User: The target is a carrier domain-containing protein from Nocardia, possibly just one domain of it: MTQSTEIDADIRDAMVDIVAGVLELDAAEISWNGDFREDYDADSLQGIQILAALERRFGIIISPERLPEMVTLASTYALVLEALAEAGGGNGAR

The starting binder is a nanobody: QVQLQESGGGLVQAGGSLRLSCAASGNSFHKYRTGWYRQAPGKEREFVAAIGRRGKTQYADSVKGRFTISRDNAKNTVYLQMNSLKPEDTAVYYCASRRRTYWGQGTQVTVSS

Predicted starting complex, target first:
């Protein structure tokens, strides 16, 4: 198992911009462990919007079945990394 | 049909304290994130602090350790306790709720050196 102590800043910053944009908040309001639903009032449509924006920005596919795992920037980042690894090793999104 | 009203602003010397209040109409106020924002003359409005529906708080870096946001659900009121005030904190302070759809009229805070 490979662990990294570093978060990819380019991925993080892009994710923050996407999430803040969908939630209509300033990027400064979004914390790494903030709960999208409980802390930022995200609803189901906004969850889908975040997923779609991530797919477009990173050229990845994330199954809608994984939406319940998209709780925070931290958990969403893990999904993005998984999807990036799958895209590099398999069928690309496009 | 939500109305927000800020109060508690005023003139204070640097190093002093103020407590701002944001009172809202409606039974569901505590179910939504409420934030404080501020705007100094000639500058864009900026985030100060927010409290989520579970009570989790977040602060702008410039105010961490000096400001505390809290909520009293029984009174439908959110507070911003501002300590160790600096002249740079001079601004009109606004509260906003639910995706910044509802805004108060603002309360002036002036910190003299």
């Amino acid at each position: 198992m490979t662990q990294s102590t570093e978060i990819d800043a380019d991925i993080r910053d892009a994710m923050v911009d996407i999430v803040a944009g969908v939630l209509e908040l300033d990027a400064a309001e979004i914390s790494w462990n903030g709960d999208f639903r409980e802390d930022y009032d995200a609803d189901s449509l906004q969850g889908i919007q975040i997923l779609a924006a991530l797919e477009r920005r990173f050229g990845i596919i994330i199954s809608p079945e994984r939406l319940p795992e998209m709780v925070t920037l931290a958990s969403t980042y893990a999904l993005v990394l998984e999807a990036l690894a799958e895209a590099g090793g398999g069928n690309g999104a496009r | 049909q939500v109305q927000l009203q800020e109060s508690g602003g005023g003139l204070v010397q640097a190093g002093g304290s103020l407590r701002l209040s944001c009172a809202a109409s409606g039974n569901s106020f505590h179910k939504y994130r409420t934030g404080w924002y501020r705007q100094a003359p000639g500058k864009e409005r900026e985030f100060v602090a927010a409290i989520g529906r579970r009570g989790k708080t977040q602060y702008a870096d410039s105010v961490k350790g000096r400001f505390t946001i809290s909520r009293d659900n029984a009174k439908n009121t959110v507070y911003l306790q501002m300590n160790s005030l600096k002249p740079e904190d001079t601004a009109v302070y606004y509260c906003a709720s639910r995706r910044r759809t509802y805004w108060g009229q603002g309360t002036q805070v002036t910190v003299s050196s």

Where do they meet?

Expert: At an acidic patch of target helices and loops, around Glu24 to Glu29 and Glu38 to Asp41. The binder's Arg33, in CDR1, forms a salt bridge with target Glu29 and lies against Tyr40. CDR2 faces target Glu38 and Asp39, while CDR3 reaches Asp26 and Asp43. Numbering runs sequentially along each chain, without an antibody scheme. All structures and outcomes here are computed predictions, not laboratory measurements.

User: Would one expect Q58Y/R100N to bind less well than the starting design?

Expert: Yes, much weaker binding is predicted. In CDR2, Gln58 hydrogen-bonds to target Tyr40 and the backbone of Ala28 and Glu29, while Arg100 in CDR3 pairs with target Asp26. The variant has no reliable pose, and neither mutation can be blamed alone. The starting design stays.

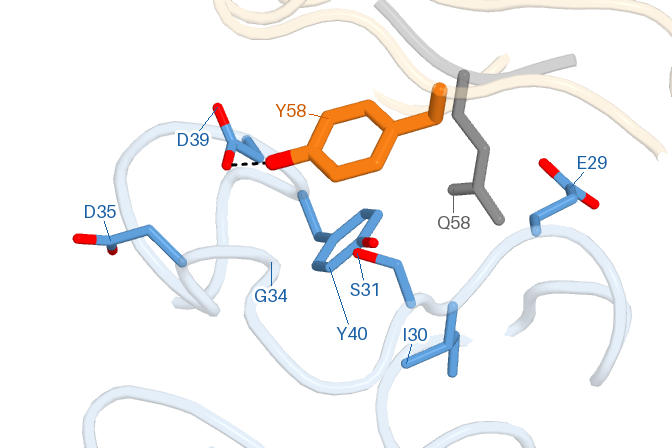
Q58Y near target Glu29, Asp39 and Tyr40, with the old side chain gray, the new one orange and target residues blue. Throughout, dashed lines are the polar contacts of just the one model drawn; only those that persist from model to model count as bonds in the text.

User: Is binding preserved, improved or reduced following G52F?

Expert: Greatly reduced, the prediction says. Gly52 in CDR2 only grazes target Glu38 and Asp39. The variant cannot be placed with confidence, but a plausible inference is that a phenyl ring needs more room than this spot offers.

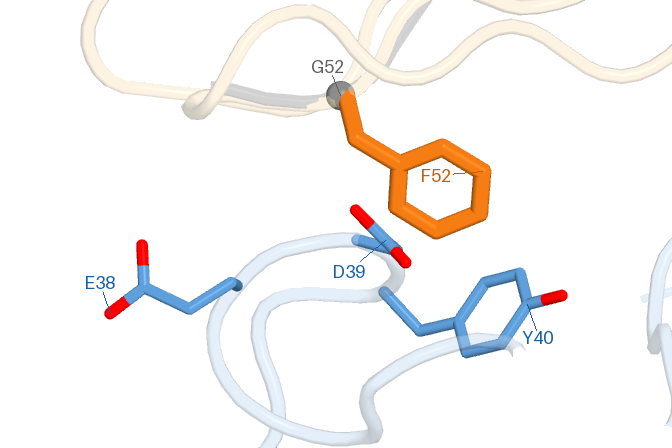
G52F laid onto the earlier pose, beside target Glu38, Asp39 and Tyr40.

User: Does R53F bind less or more avidly than the best design so far?

Expert: About equally avidly, as modelled, and it is not kept. Arg53 in CDR2 forms a salt bridge with target Glu38, whereas phenylalanine merely brushes Glu38 and Asp41. Binder Gln58 gains packing against target Tyr40, so the bridge may be either dispensable here or compensated.

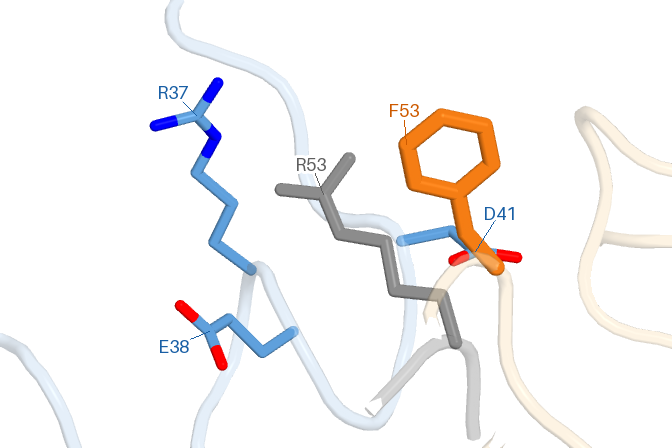
R53F with target Arg37, Glu38 and Asp41.

User: I'm worried R100Y might wreck binding. Should I be?

Expert: Yes, binding is predicted to worsen. Besides pairing with target Asp26, the binder's Arg100 rests on target Leu25 and hydrogen-bonds to the Glu24 backbone. Tyrosine gives up the charge, perhaps with nothing in return, though its pose is too uncertain to tell.

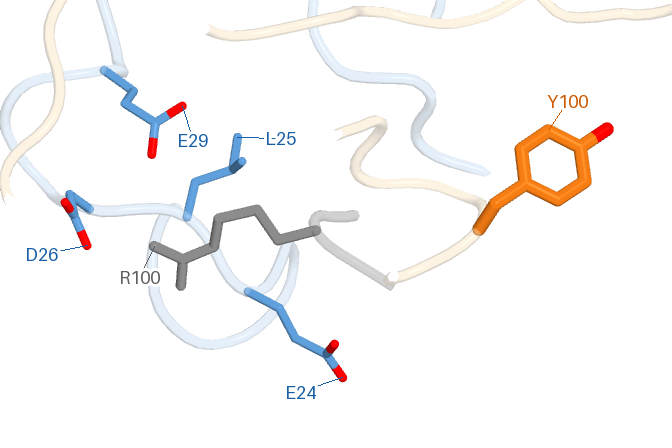
R100Y overlaid on the earlier pose, near target Glu24, Leu25 and Asp26.

User: Would one expect R99N/R100H to bind less well?

Expert: No, one would expect better binding, and this becomes the best design so far. In CDR3, Arg99 engages target Asp43 and Gln46; Asn99 instead hydrogen-bonds to the target backbone at Leu23 and Tyr40 and sits against Leu25.

His100 loses arginine's salt bridge but lies along target Glu24, Leu25 and Asp26. It keeps a hydrogen bond to the Glu24 backbone, adds a backbone-to-backbone bond there, and bonds to Glu29. Compact polar groups seem to fit this loop more closely than long charged ones, although this trial cannot divide the credit.

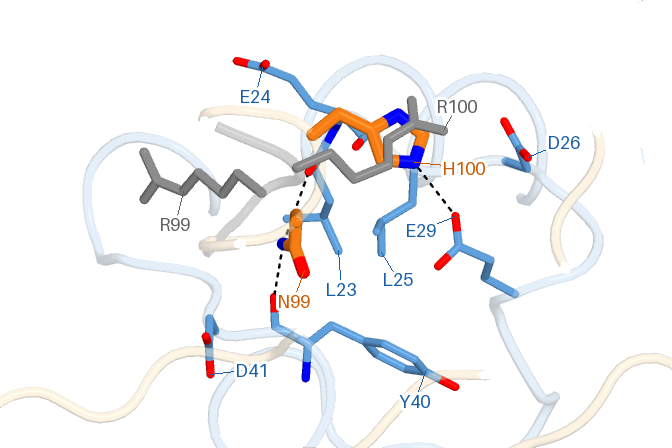
R99N/R100H among target Leu23, Glu24, Leu25, Asp26, Glu29 and Tyr40.

User: With those in place, does H100V preserve, improve or reduce binding?

Expert: It sharply reduces predicted binding, leaving no dependable pose. Valine's side chain cannot hydrogen-bond to target Glu29, and its branched shape probably substitutes poorly for a flat ring along the loop. His100 stays.

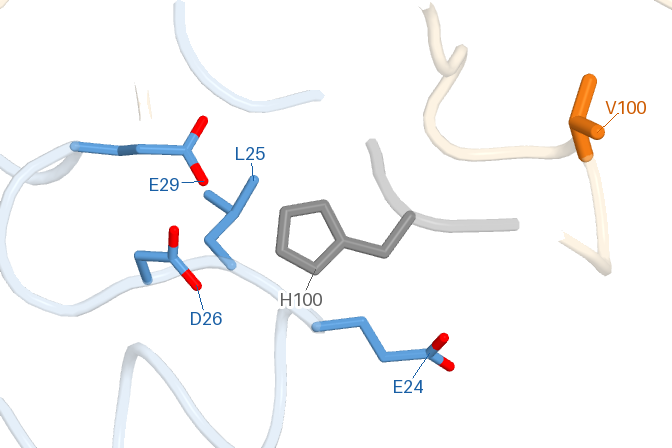
H100V superimposed on the earlier pose, with target Glu24, Leu25, Asp26 and Glu29.

User: Is R53Y a less or more avid binder than the best design so far?

Expert: Less avid, by prediction. In this design, binder Arg53 forms salt bridges with target Glu38 and Asp41, while tyrosine scarcely reaches Asp41. Binder Gln58 also loses its bond to the target's Glu29 backbone. Phenylalanine's tolerance here belongs to the starting design, so the difference could reflect either the hydroxyl or the changed surroundings.

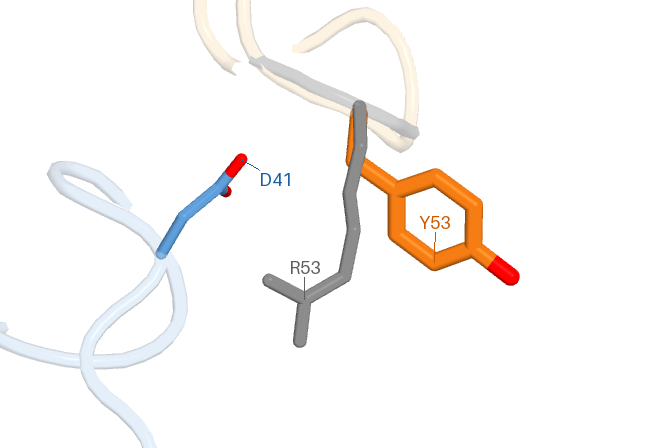
R53Y beside target Asp41, with the old binder laid onto the new pose.

User: Should I worry about Y32K/Q58Y?

Expert: Yes, binding is predicted to weaken. Position 32 in CDR1 hardly meets target Asp41 as either tyrosine or lysine. Gln58 lies against target Glu29 and bonds to its backbone, whereas Tyr58 packs and hydrogen-bonds at target Asp39. That is the more visible change, but neither mutation is tested alone.

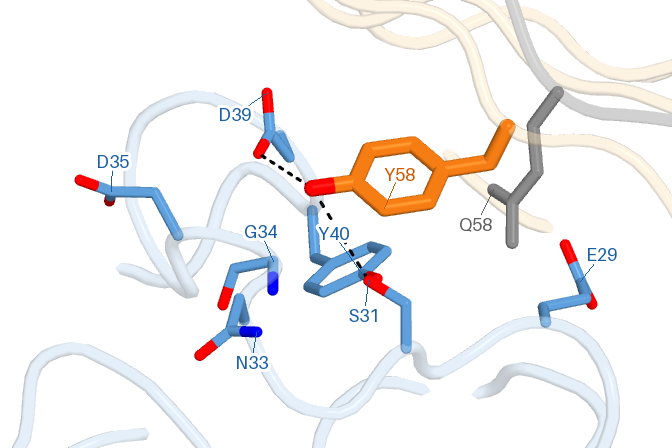
Q58Y with target Glu29, Asp39 and Tyr40.

User: Is N99I expected to bind less well than the best design so far?

Expert: Yes, far weaker binding is predicted, with no trustworthy pose. Isoleucine is close to asparagine in size but has no amide. This suggests that the binder needs Asn99's hydrogen bonds to the target backbone at Leu23 and Tyr40, beyond simple contact with Leu25.

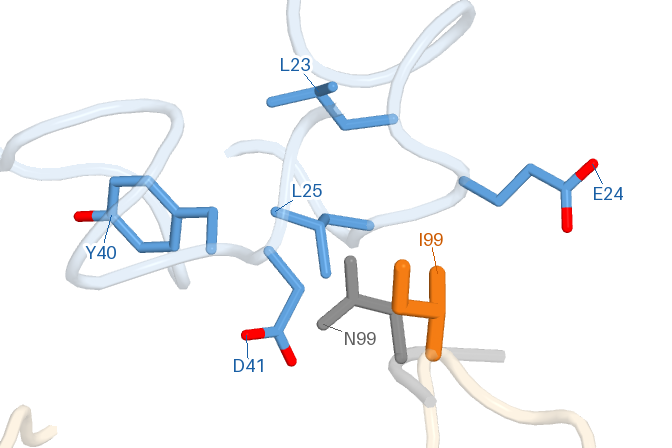
N99I near target Leu23, Leu25 and Tyr40.

User: Is binding preserved, improved or reduced after Q58N?

Expert: Reduced, according to the prediction. Asparagine keeps the amide but is one methylene shorter. Where Gln58 presses against target Glu29 and bonds to its backbone, Asn58 only skims it, so reach appears to matter.

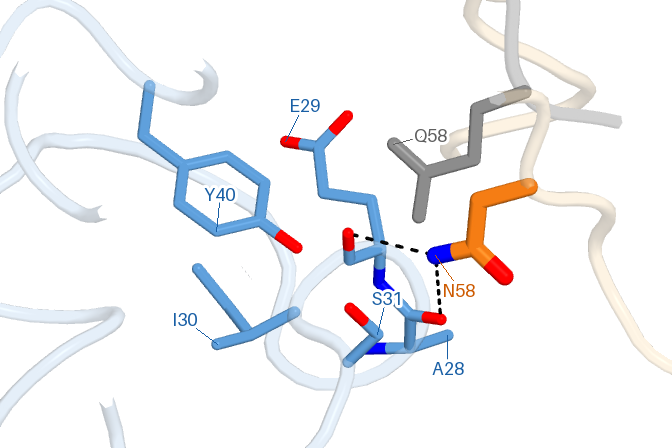
Q58N beside target Ala28, Glu29 and Tyr40.

User: Does N99S/T101I bind less or more avidly?

Expert: Less avidly, as computed. Ser99 keeps the hydrogen bond to the target's Leu23 backbone but loses the bond to Tyr40 and the packing on Leu25. Position 101 in CDR3 stays at the fringe of target Glu24 either way. Serine's shorter reach is the likelier cause, though the pairing leaves that unproven.

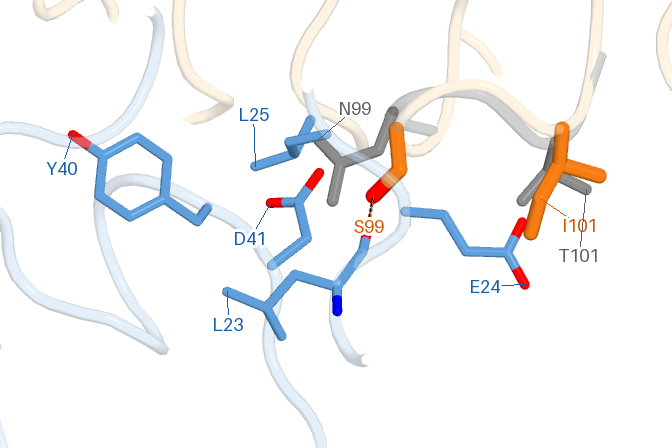
N99S/T101I with target Leu23, Glu24, Leu25 and Tyr40.

User: I'm concerned R33Y/R53V could ruin binding. Is that justified?

Expert: Yes, binding is predicted to fall steeply. Binder Arg33 ties the site together, pairing with target Glu29, resting on Tyr40, bonding to the Asp39 backbone and using its own backbone to bond to Asp41. Tyr33 contacts target Leu25 and Tyr40 and hydrogen-bonds to Glu29, but loses the salt bridge and the other bonds.

Val53 also gives up the bridges to target Glu38 and Asp41, and binder Gln58 shifts its packing from target Glu29 to Tyr40. Removing both positive charges from this acidic patch probably hurts, in unknown shares.

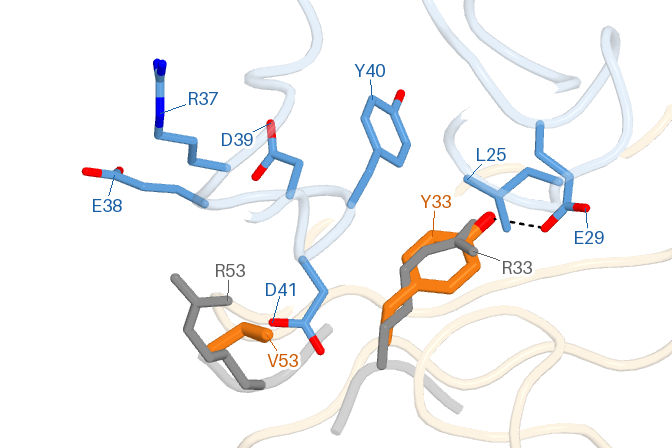
R33Y/R53V among target Leu25, Glu29, Glu38, Tyr40 and Asp41.

User: Would one expect R33K to bind less well than the best design so far?

Expert: Yes, much weaker binding is predicted, and no convincing pose emerges. Lysine retains the charge, so charge alone seems insufficient. Arginine's broad guanidinium group can donate hydrogen bonds in several directions, which may let it span target Glu29 and the Asp39 backbone.

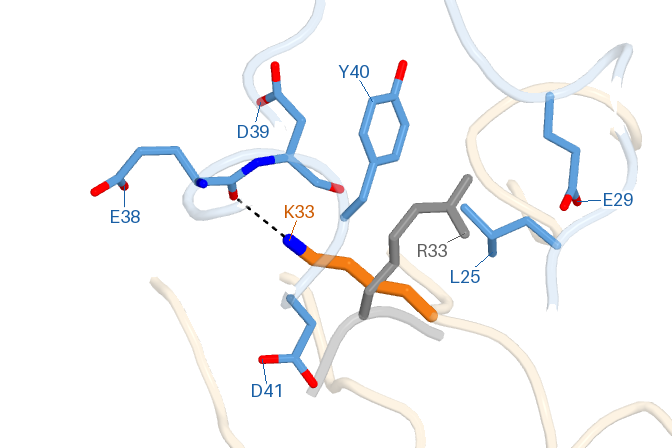
R33K near target Glu29, Asp39, Tyr40 and Asp41.

User: Following G52A, is binding preserved, improved or reduced?

Expert: Improved in the prediction, so Ala52 is carried forward with Asn99 and His100. Glycine makes no steady contact here, while alanine settles against target Asp39. Binder Arg33 gains packing on target Asp41, and the backbone of binder Arg53 now bonds to that residue. Arg53 does lose its bridge to target Glu38, and Gln58 its packing on target Glu29. A methyl group plausibly fills a gap too small for phenylalanine, and may also steady the loop.

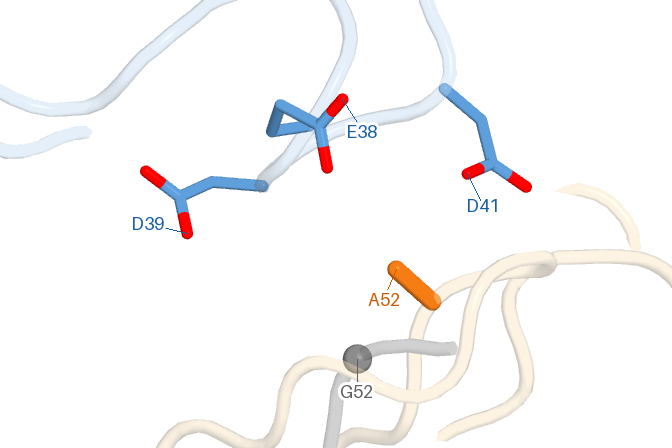
G52A beside target Glu38, Asp39 and Asp41.

User: On that design, does R33Q bind less or more avidly?

Expert: Far less avidly, as modelled. Glutamine can hydrogen-bond, but it is shorter and neutral, so it cannot reproduce the salt bridge with target Glu29. Its own contacts are unclear because the pose is unreliable.

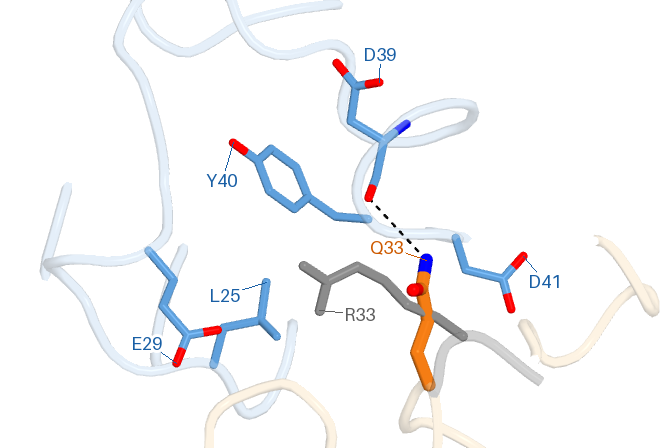
R33Q with target Leu25, Glu29, Asp39 and Tyr40.

User: Should I be nervous about R53K/N99V?

Expert: Yes, binding is predicted to be much worse. Lys53 keeps arginine's backbone hydrogen bond to target Asp41. Val99 leans on target Glu24 and Leu25 but loses the bonds to the Leu23 and Tyr40 backbone. Its neighbour His100 also loses its packing and backbone-to-backbone bond with target Glu24. Together with N99I, this points toward position 99, without clearing the lysine.

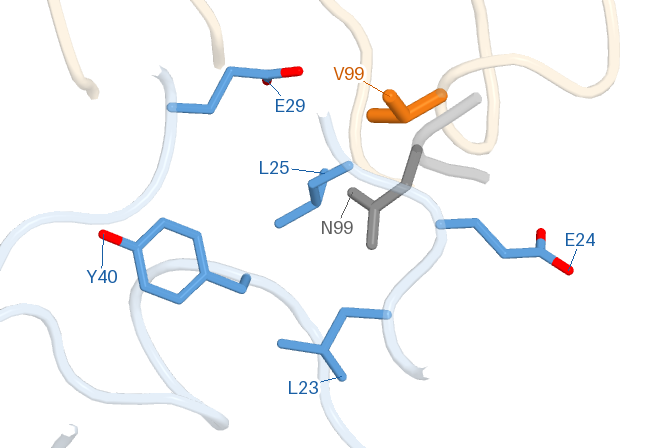
N99V near target Leu23, Glu24, Leu25 and Tyr40.

User: Is R33L expected to bind less well?

Expert: Yes, a large loss is predicted, with no well-defined pose. Leucine might seem suited to nearby target Leu25 and Tyr40, but its side chain offers nothing polar to Glu29 or the Asp39 backbone. Hydrophobic contact apparently cannot replace arginine's bonds.

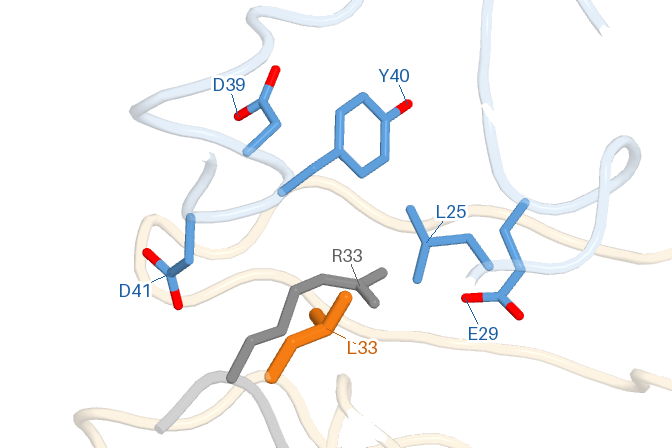
R33L beside target Leu25, Glu29, Asp39 and Tyr40.

User: Does K56N leave binding preserved, improved or reduced?

Expert: Improved, by prediction, making this the best design so far. Lys56 in CDR2 lies against target Glu38 and Asp39 and forms a salt bridge with the latter. Asn56 packs and hydrogen-bonds at Asp39 instead. Binder Gln58 moves its hydrogen bond from the target's Glu29 backbone to that of Asp39, and packs there too. The shorter residue may let CDR2 gather more closely around Asp39, outweighing the lost charge.

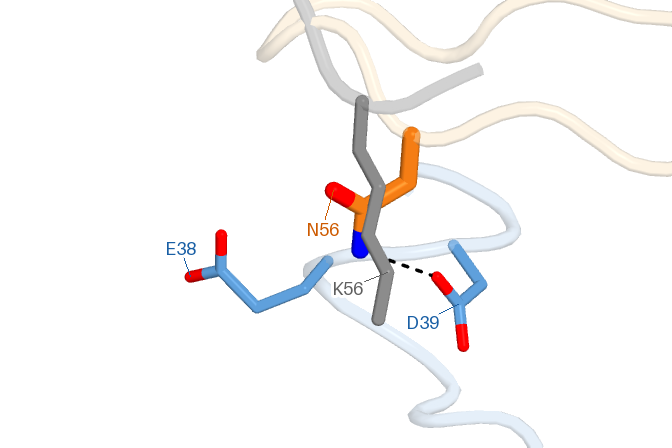
K56N with target Glu38 and Asp39.

User: I'm worried R33S/A52V might spoil binding. Should I be?

Expert: Yes, predicted binding drops severely, and neither mutation is kept. Serine lacks Arg33's charge and reach toward target Glu29, while valine may crowd target Asp39 where alanine fits. No credible pose is available to check this. Since the other Arg33 replacements also fare badly, the trial says little about valine itself.

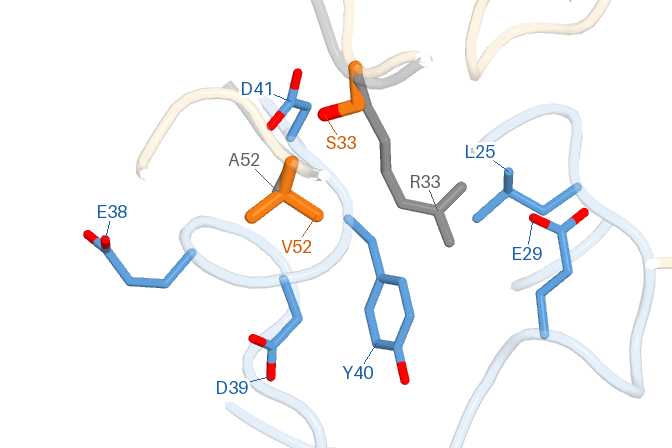
R33S/A52V laid onto the earlier pose, near target Glu29, Asp39, Tyr40 and Asp41.

User: Which design is best overall?

Expert: The one carrying G52A/K56N/R99N/R100H, which has a confidently modelled interface and is predicted to bind far better than the start.

Its sequence is: QVQLQESGGGLVQAGGSLRLSCAASGNSFHKYRTGWYRQAPGKEREFVAAIARRGNTQYADSVKGRFTISRDNAKNTVYLQMNSLKPEDTAVYYCASRNHTYWGQGTQVTVSS

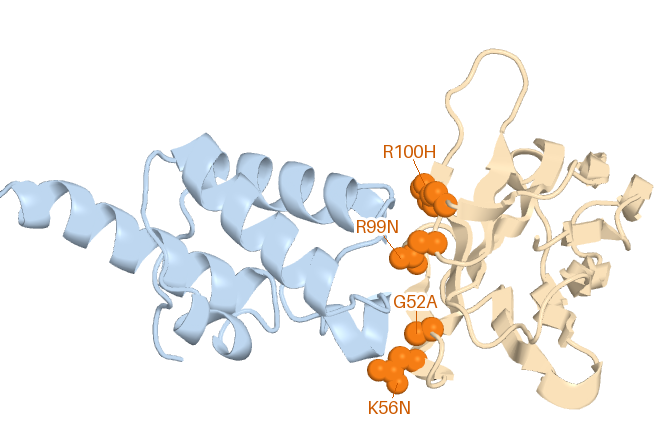
The whole final complex, with the target pale blue, the binder pale orange and side chains that differ from the start as orange spheres.

User: What does this target want from a binder?

Expert: The predictions favor arginine at binder position 33, linking target Glu29 to the stretch from Asp39 to Asp41. In CDR3, they favor compact hydrogen-bonding residues: Asn99 for the target backbone at Leu23 and Tyr40, and His100 along target Glu24 to Asp26. In CDR2, they favor a small Ala52, a short polar Asn56 and the longer amide of Gln58, all around target Asp39.

Binder Arg53 contributes through its backbone in the final design, and Arg54 pairs with target Glu38. From the framework, Tyr37 and Phe47 meet target Glu29, and Arg45 pairs with target Asp26, though no trial tests these or Arg54.

The predictions argue against replacing Arg33, even with lysine, and against a bulky ring at 52, a shorter amide at 58, branched hydrophobic residues at 99, and valine or tyrosine at 100. Although the site is acidic, the best design has fewer positive charges than the start: the predictions favor well-placed charge, surrounded by polar side chains that fit closely.